# Shaping a nanobody against a Microbacterium DUF4440 protein

A lone tryptophan sits among helical leucines and charged side chains at this site on the target, a DUF4440 domain-containing protein from Microbacterium. The binder is a nanobody, numbered sequentially along its chain. Every structure and outcome here comes from computer prediction, with nothing measured at the bench.

Target sequence: MIDTITDVADRIRDAEIALLTSSVRQDARRLRELLHPDFTEIGRSGRMWTRADLLVDLVEEPTRATPDTDEWTFQPLGADAVLVTFRVIAGSRISRHSSIWDTTGDEPTLRFHQGTDLSDGTRP

Starting binder: QVQLQESGGGLVQPGGSLRLSCAASGFTFSIFPMSWVRQAPGEGREWVSTITGVNGRTYYADSVKGRFTIARDNVKNTLYLLMDSLKSDDTAVYYCARDGPLYGLFGYWGQGTQVTVSS

The two are predicted to dock like this:
């Protein structure tokens, strides 16, 4: 009895951290492996982004240090999807993120993402 | 293509003032949050300030609060940083940044403009 959600959660966390890493974000092949073909994101401006949009935009992104993460949660949504939440800490800018990962294939793929900046409550 | 071009840096004495500008093109400027970040020699990048697109809400790092003012002109697609009461610790290259897609933490930024505060 290996806990299937625990194994999937570990792979999803590694994949989320890879998507925060500049060398992966600048690599279209890795992005196609990690992002579901129907991936969408609501950006902080409220703009919807597709996988095709990301592949164009991220390749030219400047290189940055990979930010820290914490407060991970993993919640199965039936047999084939996992809802993930976590914080990203990039210097003094802290945000919370929610993601839905598709687990129908051999490797999980990111299906949906939205992130929100923490407001005055994130300042100590 | 997203382009951000900073200008307005220079050499200034402690207590002085500067206004930085950032000309933006290649995207719908008015809807994106925009930020200033800076990098001093031998240090990592430090977030300075952010202004939102819709309501123009402003956020500042504690190190600059009360001295710096972020502003935007959505007609001219230009971001500003008004810096008053400058200190030697403010010496850095200042970058204008737009939030990027996917996690929004890895924004686009330009080549930067040097600000040097020295007596």
């Amino acid at each position: 009895m290996i806990d299937t959600i625990t194994d999937v959660a570990d792979r999803i966390r590694d994949a989320e951290i890879a998507l925060l890493t500049s060398s992966v974000r600048q690599d279209a092949r890795r992005l196609r492996e990690l992002l579901h073909p129907d991936f969408t994101e609501i950006g902080r401006s409220g703009r919807m982004w597709t996988r095709a949009d990301l592949l164009v935009d991220l390749v030219e992104e400047p290189t940055r240090a990979t930010p820290d993460t914490d407060e991970w949660t993993f919640q199965p949504l039936g047999a084939d999807a996992v809802l993930v939440t976590f914080r990203v800490i990039a210097g003094s800018r802290i945000s919370r993120h929610s993601s839905i990962w598709d687990t129908t294939g051999d490797e999980p793929t990111l299906r949906f993402h939205q992130g929100t900046d923490l407001s005055d409550g994130t300042r100590p | 293509q997203v382009q951000l071009q900073e200008s307005g840096g220079g050499l200034v004495q402690p207590g002085g003032s500067l206004r930085l500008s950032c000309a933006a093109s290649g995207f719908t400027f008015s809807i994106f949050p925009m930020s200033w970040v800076r990098q001093a020699p031998g240090e990592g990048r430090e977030w300075v300030s952010t202004i939102t697109g819709v309501n123009g809400r402003t956020y500042y790092a504690d190190s600059v609060k009360g001295r710096f003012t972020i502003a935007r002109d959505n007609v001219k697609n230009t971001l500003y940083l008004l810096m008053d009461s400058l200190k030697s610790d403010d010496t850095a290259v200042y970058y204008c940044a737009r939030d990027g897609p996917l996690y929004g933490l890895f924004g686009y930024w330009g080549q930067g403009t040097q600000v040097t505060v020295s007596s």

Each variant mutates the incumbent, the best binder design so far.

## CDR3 and the helical face

Would ordering D99->A/P101->S/F106->Y give me a better binder? Binder D99 forms a salt bridge with target R93, P101 rests against target W49, L54, D57 and L58, and F106 grazes target R64. The prediction is an equivalent binder, so the start stays. The bridge and proline packing disappear, but Y106 meets target R44 and hydrogen-bonds through the backbone to target R64, so gains may offset losses.

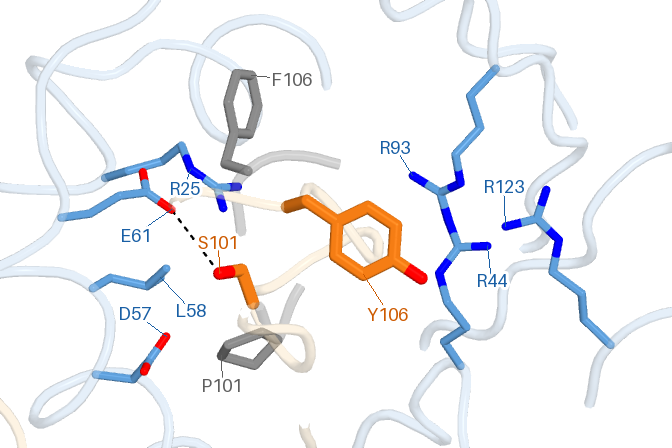
P101->S and F106->Y near target R44, D57 and L58, with old side chains gray, new ones orange and target residues blue. Dashes in these pictures mark polar contacts in a single prediction; the discussion ignores those that don't recur across predictions.

Does L102->Q make this a better binder? The leucine nestles among target L19, F39, L54 and L58, with backbone hydrogen bonds to target R25 and E41. The variant is predicted to be worse. It cannot be placed reliably, but a polar amide probably suits this oily pocket poorly.

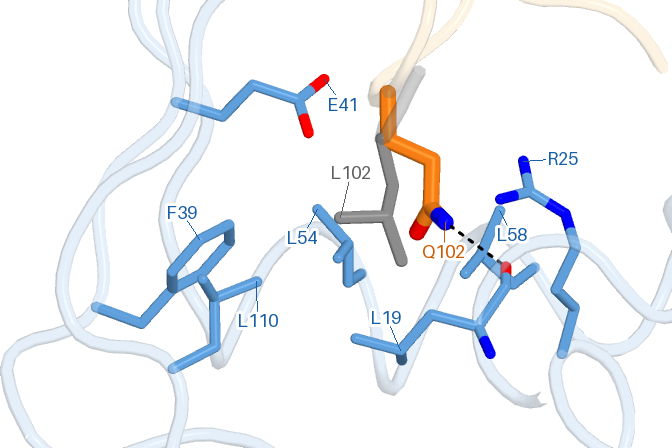
L102->Q with target L19, F39, L54 and L58.

Does Y103->R damage binding? The tyrosine hydrogen-bonds to target E16 and lies against target L19, L20, F86, H97 and H113. Predicted binding does suffer. No trustworthy pose emerges, though a flexible, charged chain seems a poor substitute for a ring in these surroundings.

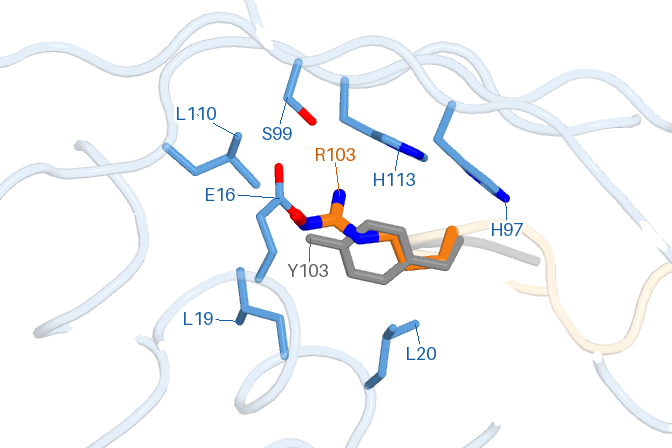
Y103->R with target E16, L20, H97 and H113.

## CDR1, CDR2 and the flanks of CDR3

Does P33->A/T52->D/F106->I raise, lower or preserve binding? Binder P33 touches target R44 and S45, T52 has no steady partner, and F106 brushes target R64. Predicted binding rises greatly, and this becomes the incumbent. A33 and D52 both contact target R44, while I106 makes a backbone hydrogen bond to target R64. An acid beside arginine plausibly helps, but no single mutation can be credited.

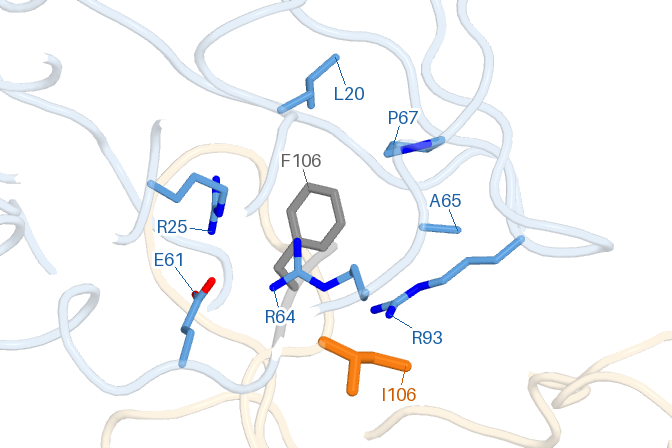
F106->I with target E61, R64 and P67.

Does I31->N/L102->Q outperform the incumbent? Binder I31 leans on target R47 and has a backbone hydrogen bond to target S45, while L102 fills its hydrophobic pocket. The variant underperforms badly in the prediction, with no dependable pose. Glutamine at 102 is the likelier cause, having already hurt alone.

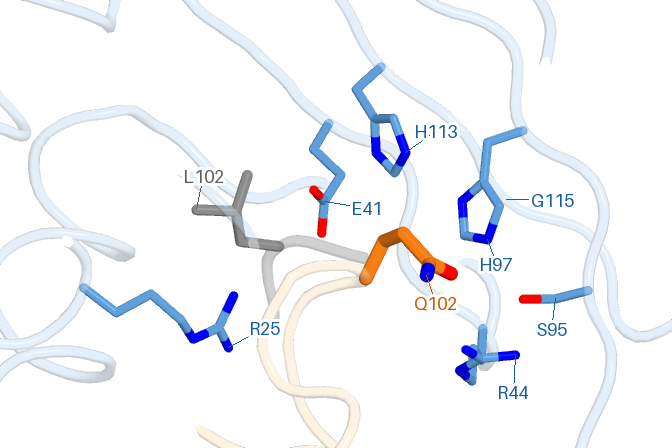
L102->Q with target R25, E41 and H113.

Does I31->H/A33->Y/R98->K strengthen binding? Binder I31 contacts target S45 and R47, A33 touches target R44, and R98 forms a salt bridge with target D57. Modelled binding gets much weaker. Y33 still meets target R44, but H31 only skims target R47 and K98 loses the bridge. Lysine may lack the necessary reach, although the other mutations could share the blame.

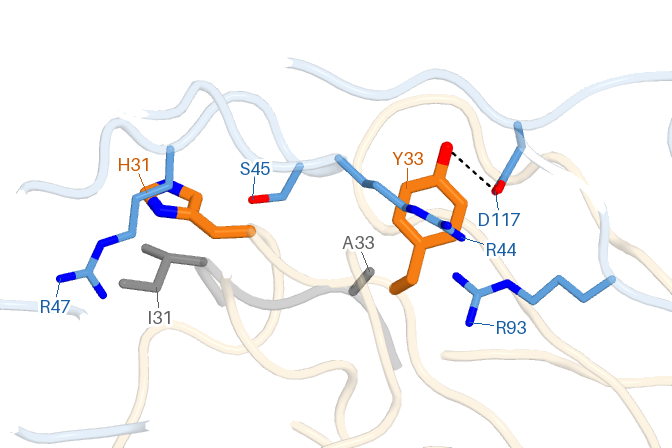
A33->Y and I31->H with target R44, S45 and R47.

Would I get a better binder by ordering P101->R? The proline sits against target W49, L54, D57 and L58. The prediction is a worse binder. Arginine keeps these partners except target L58, and binder Y108 loses its packing against target E60, E61 and P62. Since serine is tolerated here alongside other mutations, added bulk or charge may matter more than losing the ring.

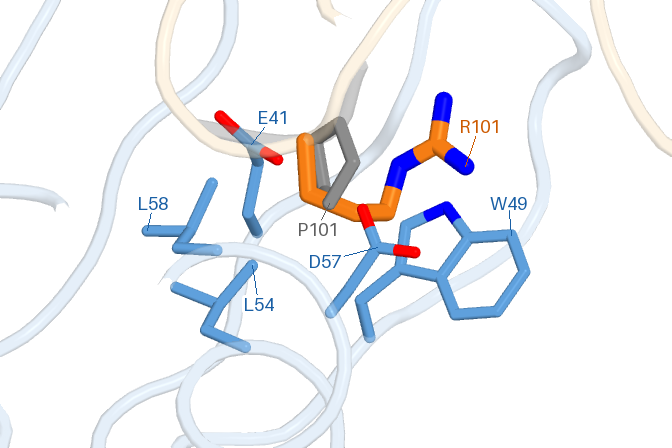
P101->R with target W49, L54, D57 and L58.

Does A33->D/D99->Y improve the binder? In the incumbent, A33 touches target R44, and D99 forms salt bridges with target R44 and R93. It does, by a large predicted margin, and both mutations carry forward. Binder D33 and D52 now form salt bridges with target R44, D33 hydrogen-bonds to target S45, and Y99 lies against both arginines. The pair may work by relocating the charge pairing while adding a ring for the arginines to rest on.

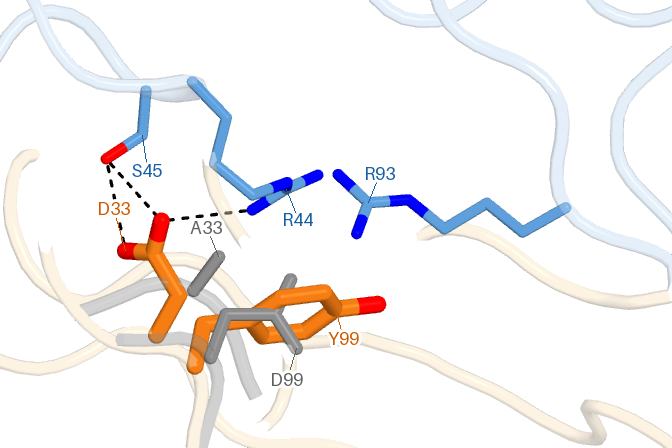
D99->Y and A33->D with target R44, S45 and R93.

## The hydrophobic patch and its rim

Is F32->K/L102->W damaging? Binder F32 rests on target W49, and L102 on target L19, L54 and L58. Computed binding suffers heavily, and the pose is too uncertain to read. Lysine removes an aromatic partner and tryptophan may overfill the pocket, but their effects cannot be separated.

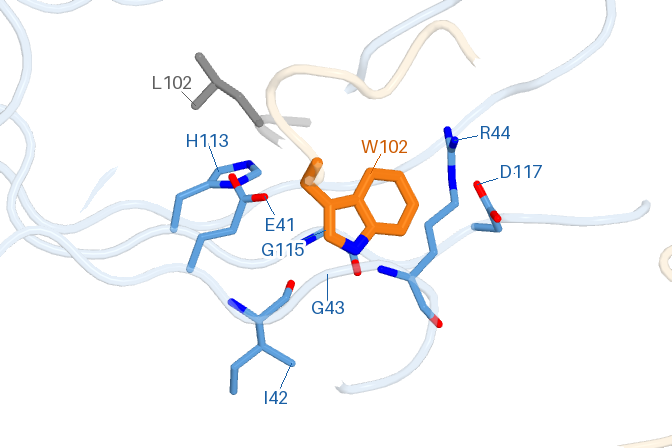
L102->W with target E41, R44 and H113.

What does I31->N alone do to binding? The isoleucine lies against target R47. Predicted binding is preserved, and the incumbent stays. N31 exchanges that packing for a backbone hydrogen bond to the same arginine. This suggests a tolerant position and further implicates glutamine in the earlier I31->N/L102->Q result.

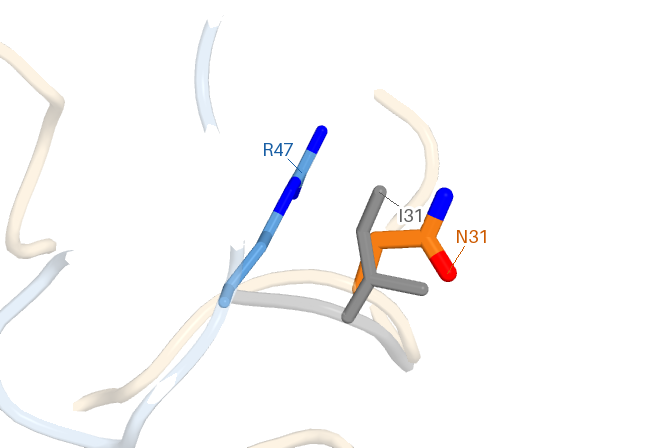
I31->N with target R47.

Does the G100->S variant outperform the incumbent? The glycine makes only glancing contact with target D57. The variant does come out ahead in the prediction and becomes the incumbent. S100 hydrogen-bonds to target E61, and binder L102 regains contact with target F39. A small hydroxyl seems to reach the acid without crowding the loop.

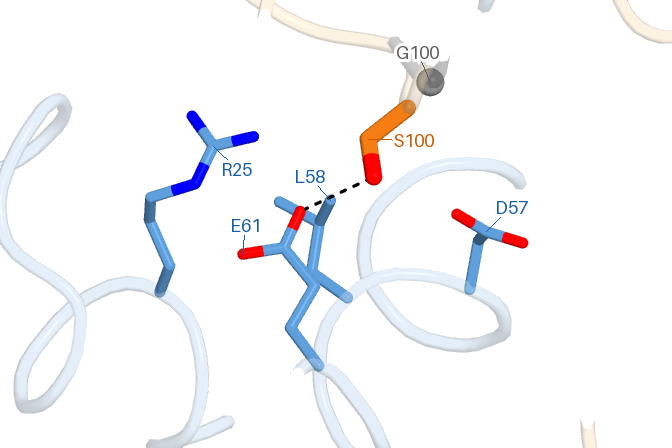
G100->S with target R25, D57, L58 and E61.

Is binding strengthened by D52->Y/L102->Q/Y103->L? Binder D52 pairs with target R44, L102 occupies the leucine-lined pocket, and Y103 reaches past target L19 and L20 to bond with target E16. Predicted binding is far weaker, with no reliable placement. Giving up an acid, a nonpolar side chain and a hydrogen-bonding ring together probably removes too much.

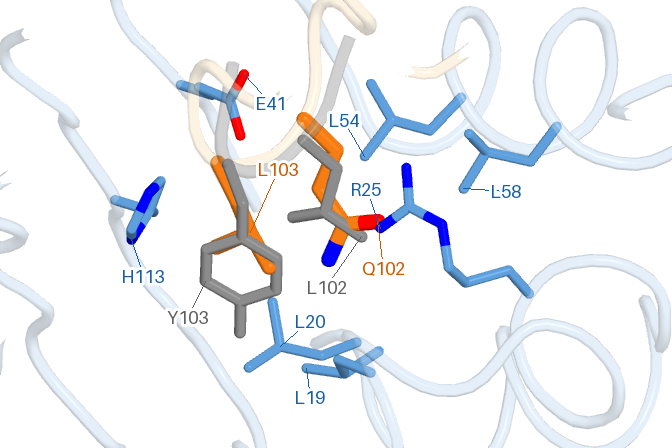
Y103->L and L102->Q with target L19, L20, L54 and L58.

## The target's loops and neighbouring pockets

Does T58->F/G107->L harm binding? Binder T58 hardly reaches target T122, and G107 only brushes target E61 and P62. Modelled binding suffers severely. Neither new side chain finds a steady partner, the pose shifts, and the salt bridges from binder D33 and D52 to target R44 vanish. The loop may need glycine's flexibility, but direct contacts do not explain the result.

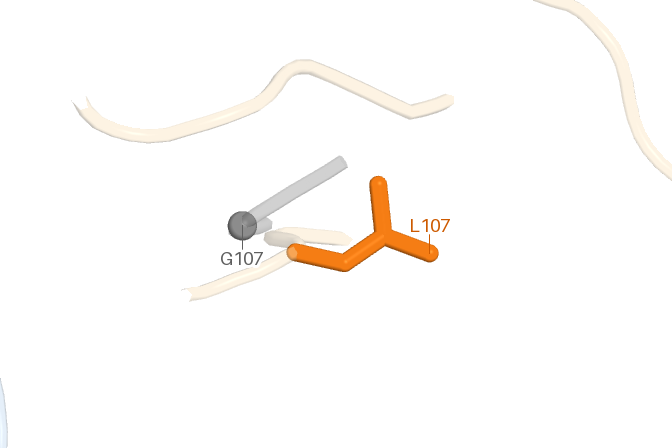
G107->L, with the old binder laid onto the new pose and no target residue close enough to draw.

Does binding rise, fall or hold with I31->V/D33->G/S100->Y? Binder I31 touches target R47, D33 bonds with target R44 and S45, and S100 with target E61. It falls steeply in the prediction. V31 scarcely meets its arginine and G33 has no steady contact. Y100 spreads across target D57, L58, E61 and P62, while binder Y108 loses hydrogen bonds there. The added packing apparently cannot repay the lost polar contacts.

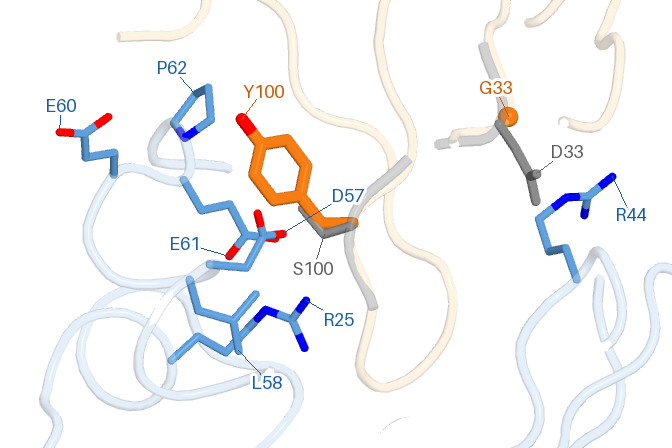
S100->Y and D33->G with target R44, D57, E61 and P62.

Can F32->V/L105->E beat the incumbent? Binder F32 lies against target W49 and D57, and L105 against target P67. The variant is predicted to trail far behind. Both new residues make only faint contacts, and the salt bridges to target R44 are lost. Valine may be too short, and glutamate probably fits poorly beside nonpolar target P67, V88 and A90.

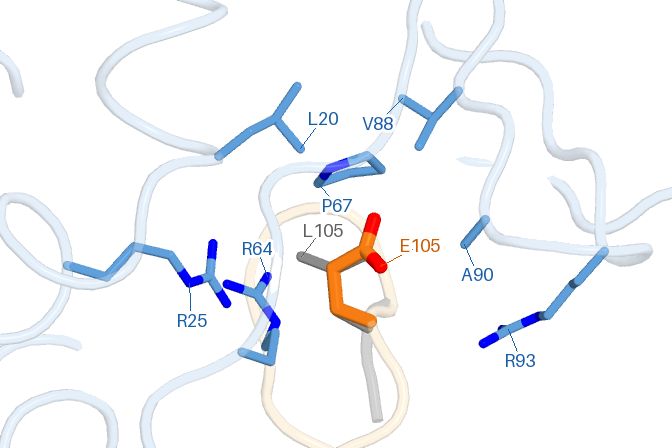
L105->E with target R64, P67, V88 and A90.

Does D33->E/Y103->I tighten binding? Binder D33 bonds with target R44 and S45, while Y103 sits among target E16, L19, L20, F86, H97 and H113. Computed binding becomes much weaker. E33 bridges to target R44 and R123, but binder D52 loses its own bridge, and I103 touches target L20, R25 and P67. Vacating most of the tyrosine's pocket is a likely cost, though the longer acid may contribute.

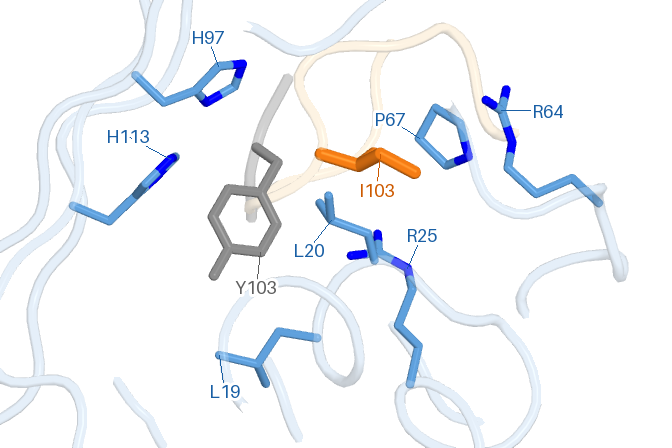
Y103->I with target L20, R25, P67 and H113.

Would ordering L102->D/Y103->A get me a better binder? These residues fill adjoining pockets around target L19, and both make backbone hydrogen bonds to target E41. The prediction is a far worse binder, without a credible pose. Burying an acid in one pocket while nearly emptying the other is probably too costly.

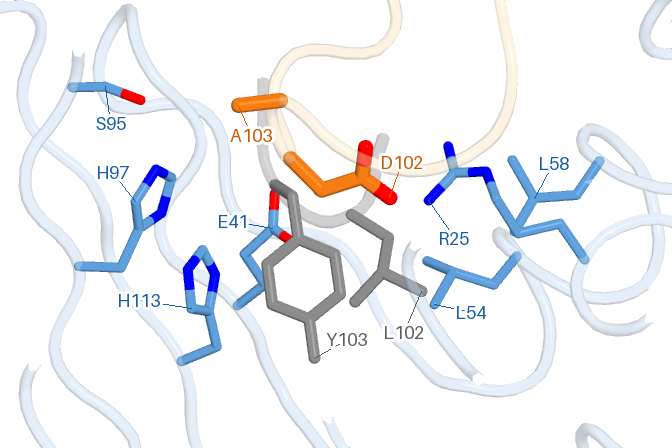
L102->D and Y103->A, laid onto the earlier design's pose, with target E41, L54, L58 and H113.

## The whole interface

The best design combines P33->D/T52->D/D99->Y/G100->S/F106->I. Its interface is confidently modelled, and it is predicted to bind far better than the start.

Final binder: QVQLQESGGGLVQPGGSLRLSCAASGFTFSIFDMSWVRQAPGEGREWVSTIDGVNGRTYYADSVKGRFTIARDNVKNTLYLLMDSLKSDDTAVYYCARYSPLYGLIGYWGQGTQVTVSS

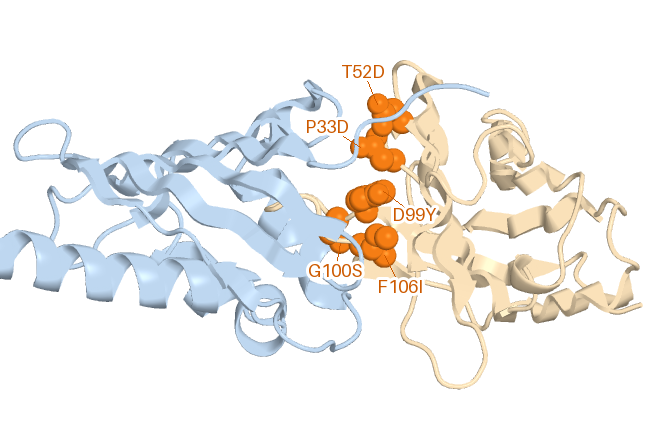
The final complex, with the target pale blue, the binder pale orange and side chains that differ from the start as orange spheres.

What does this target want from a binder? The predictions favor a CDR3 that puts leucine at 102 among target L19, F39, L54 and L58, and tyrosine at 103 within reach of target E16. They also favor aspartates at binder positions 33 and 52 around target R44, with Y99 beside target R44 and R93, although those gains come only from combined mutations. A small hydrogen-bond donor, serine at 100, helps on its own by reaching target E61.

On less direct evidence, the predictions favor keeping binder F32 against target W49, R98 paired with target D57, L105 against target P67, and glycine at 107. Binder position 31 accepts either isoleucine or asparagine. They disfavor polar or charged residues at 102, loss of the ring at 103, arginine at 101, and added bulk that comes at the expense of neighbouring contacts.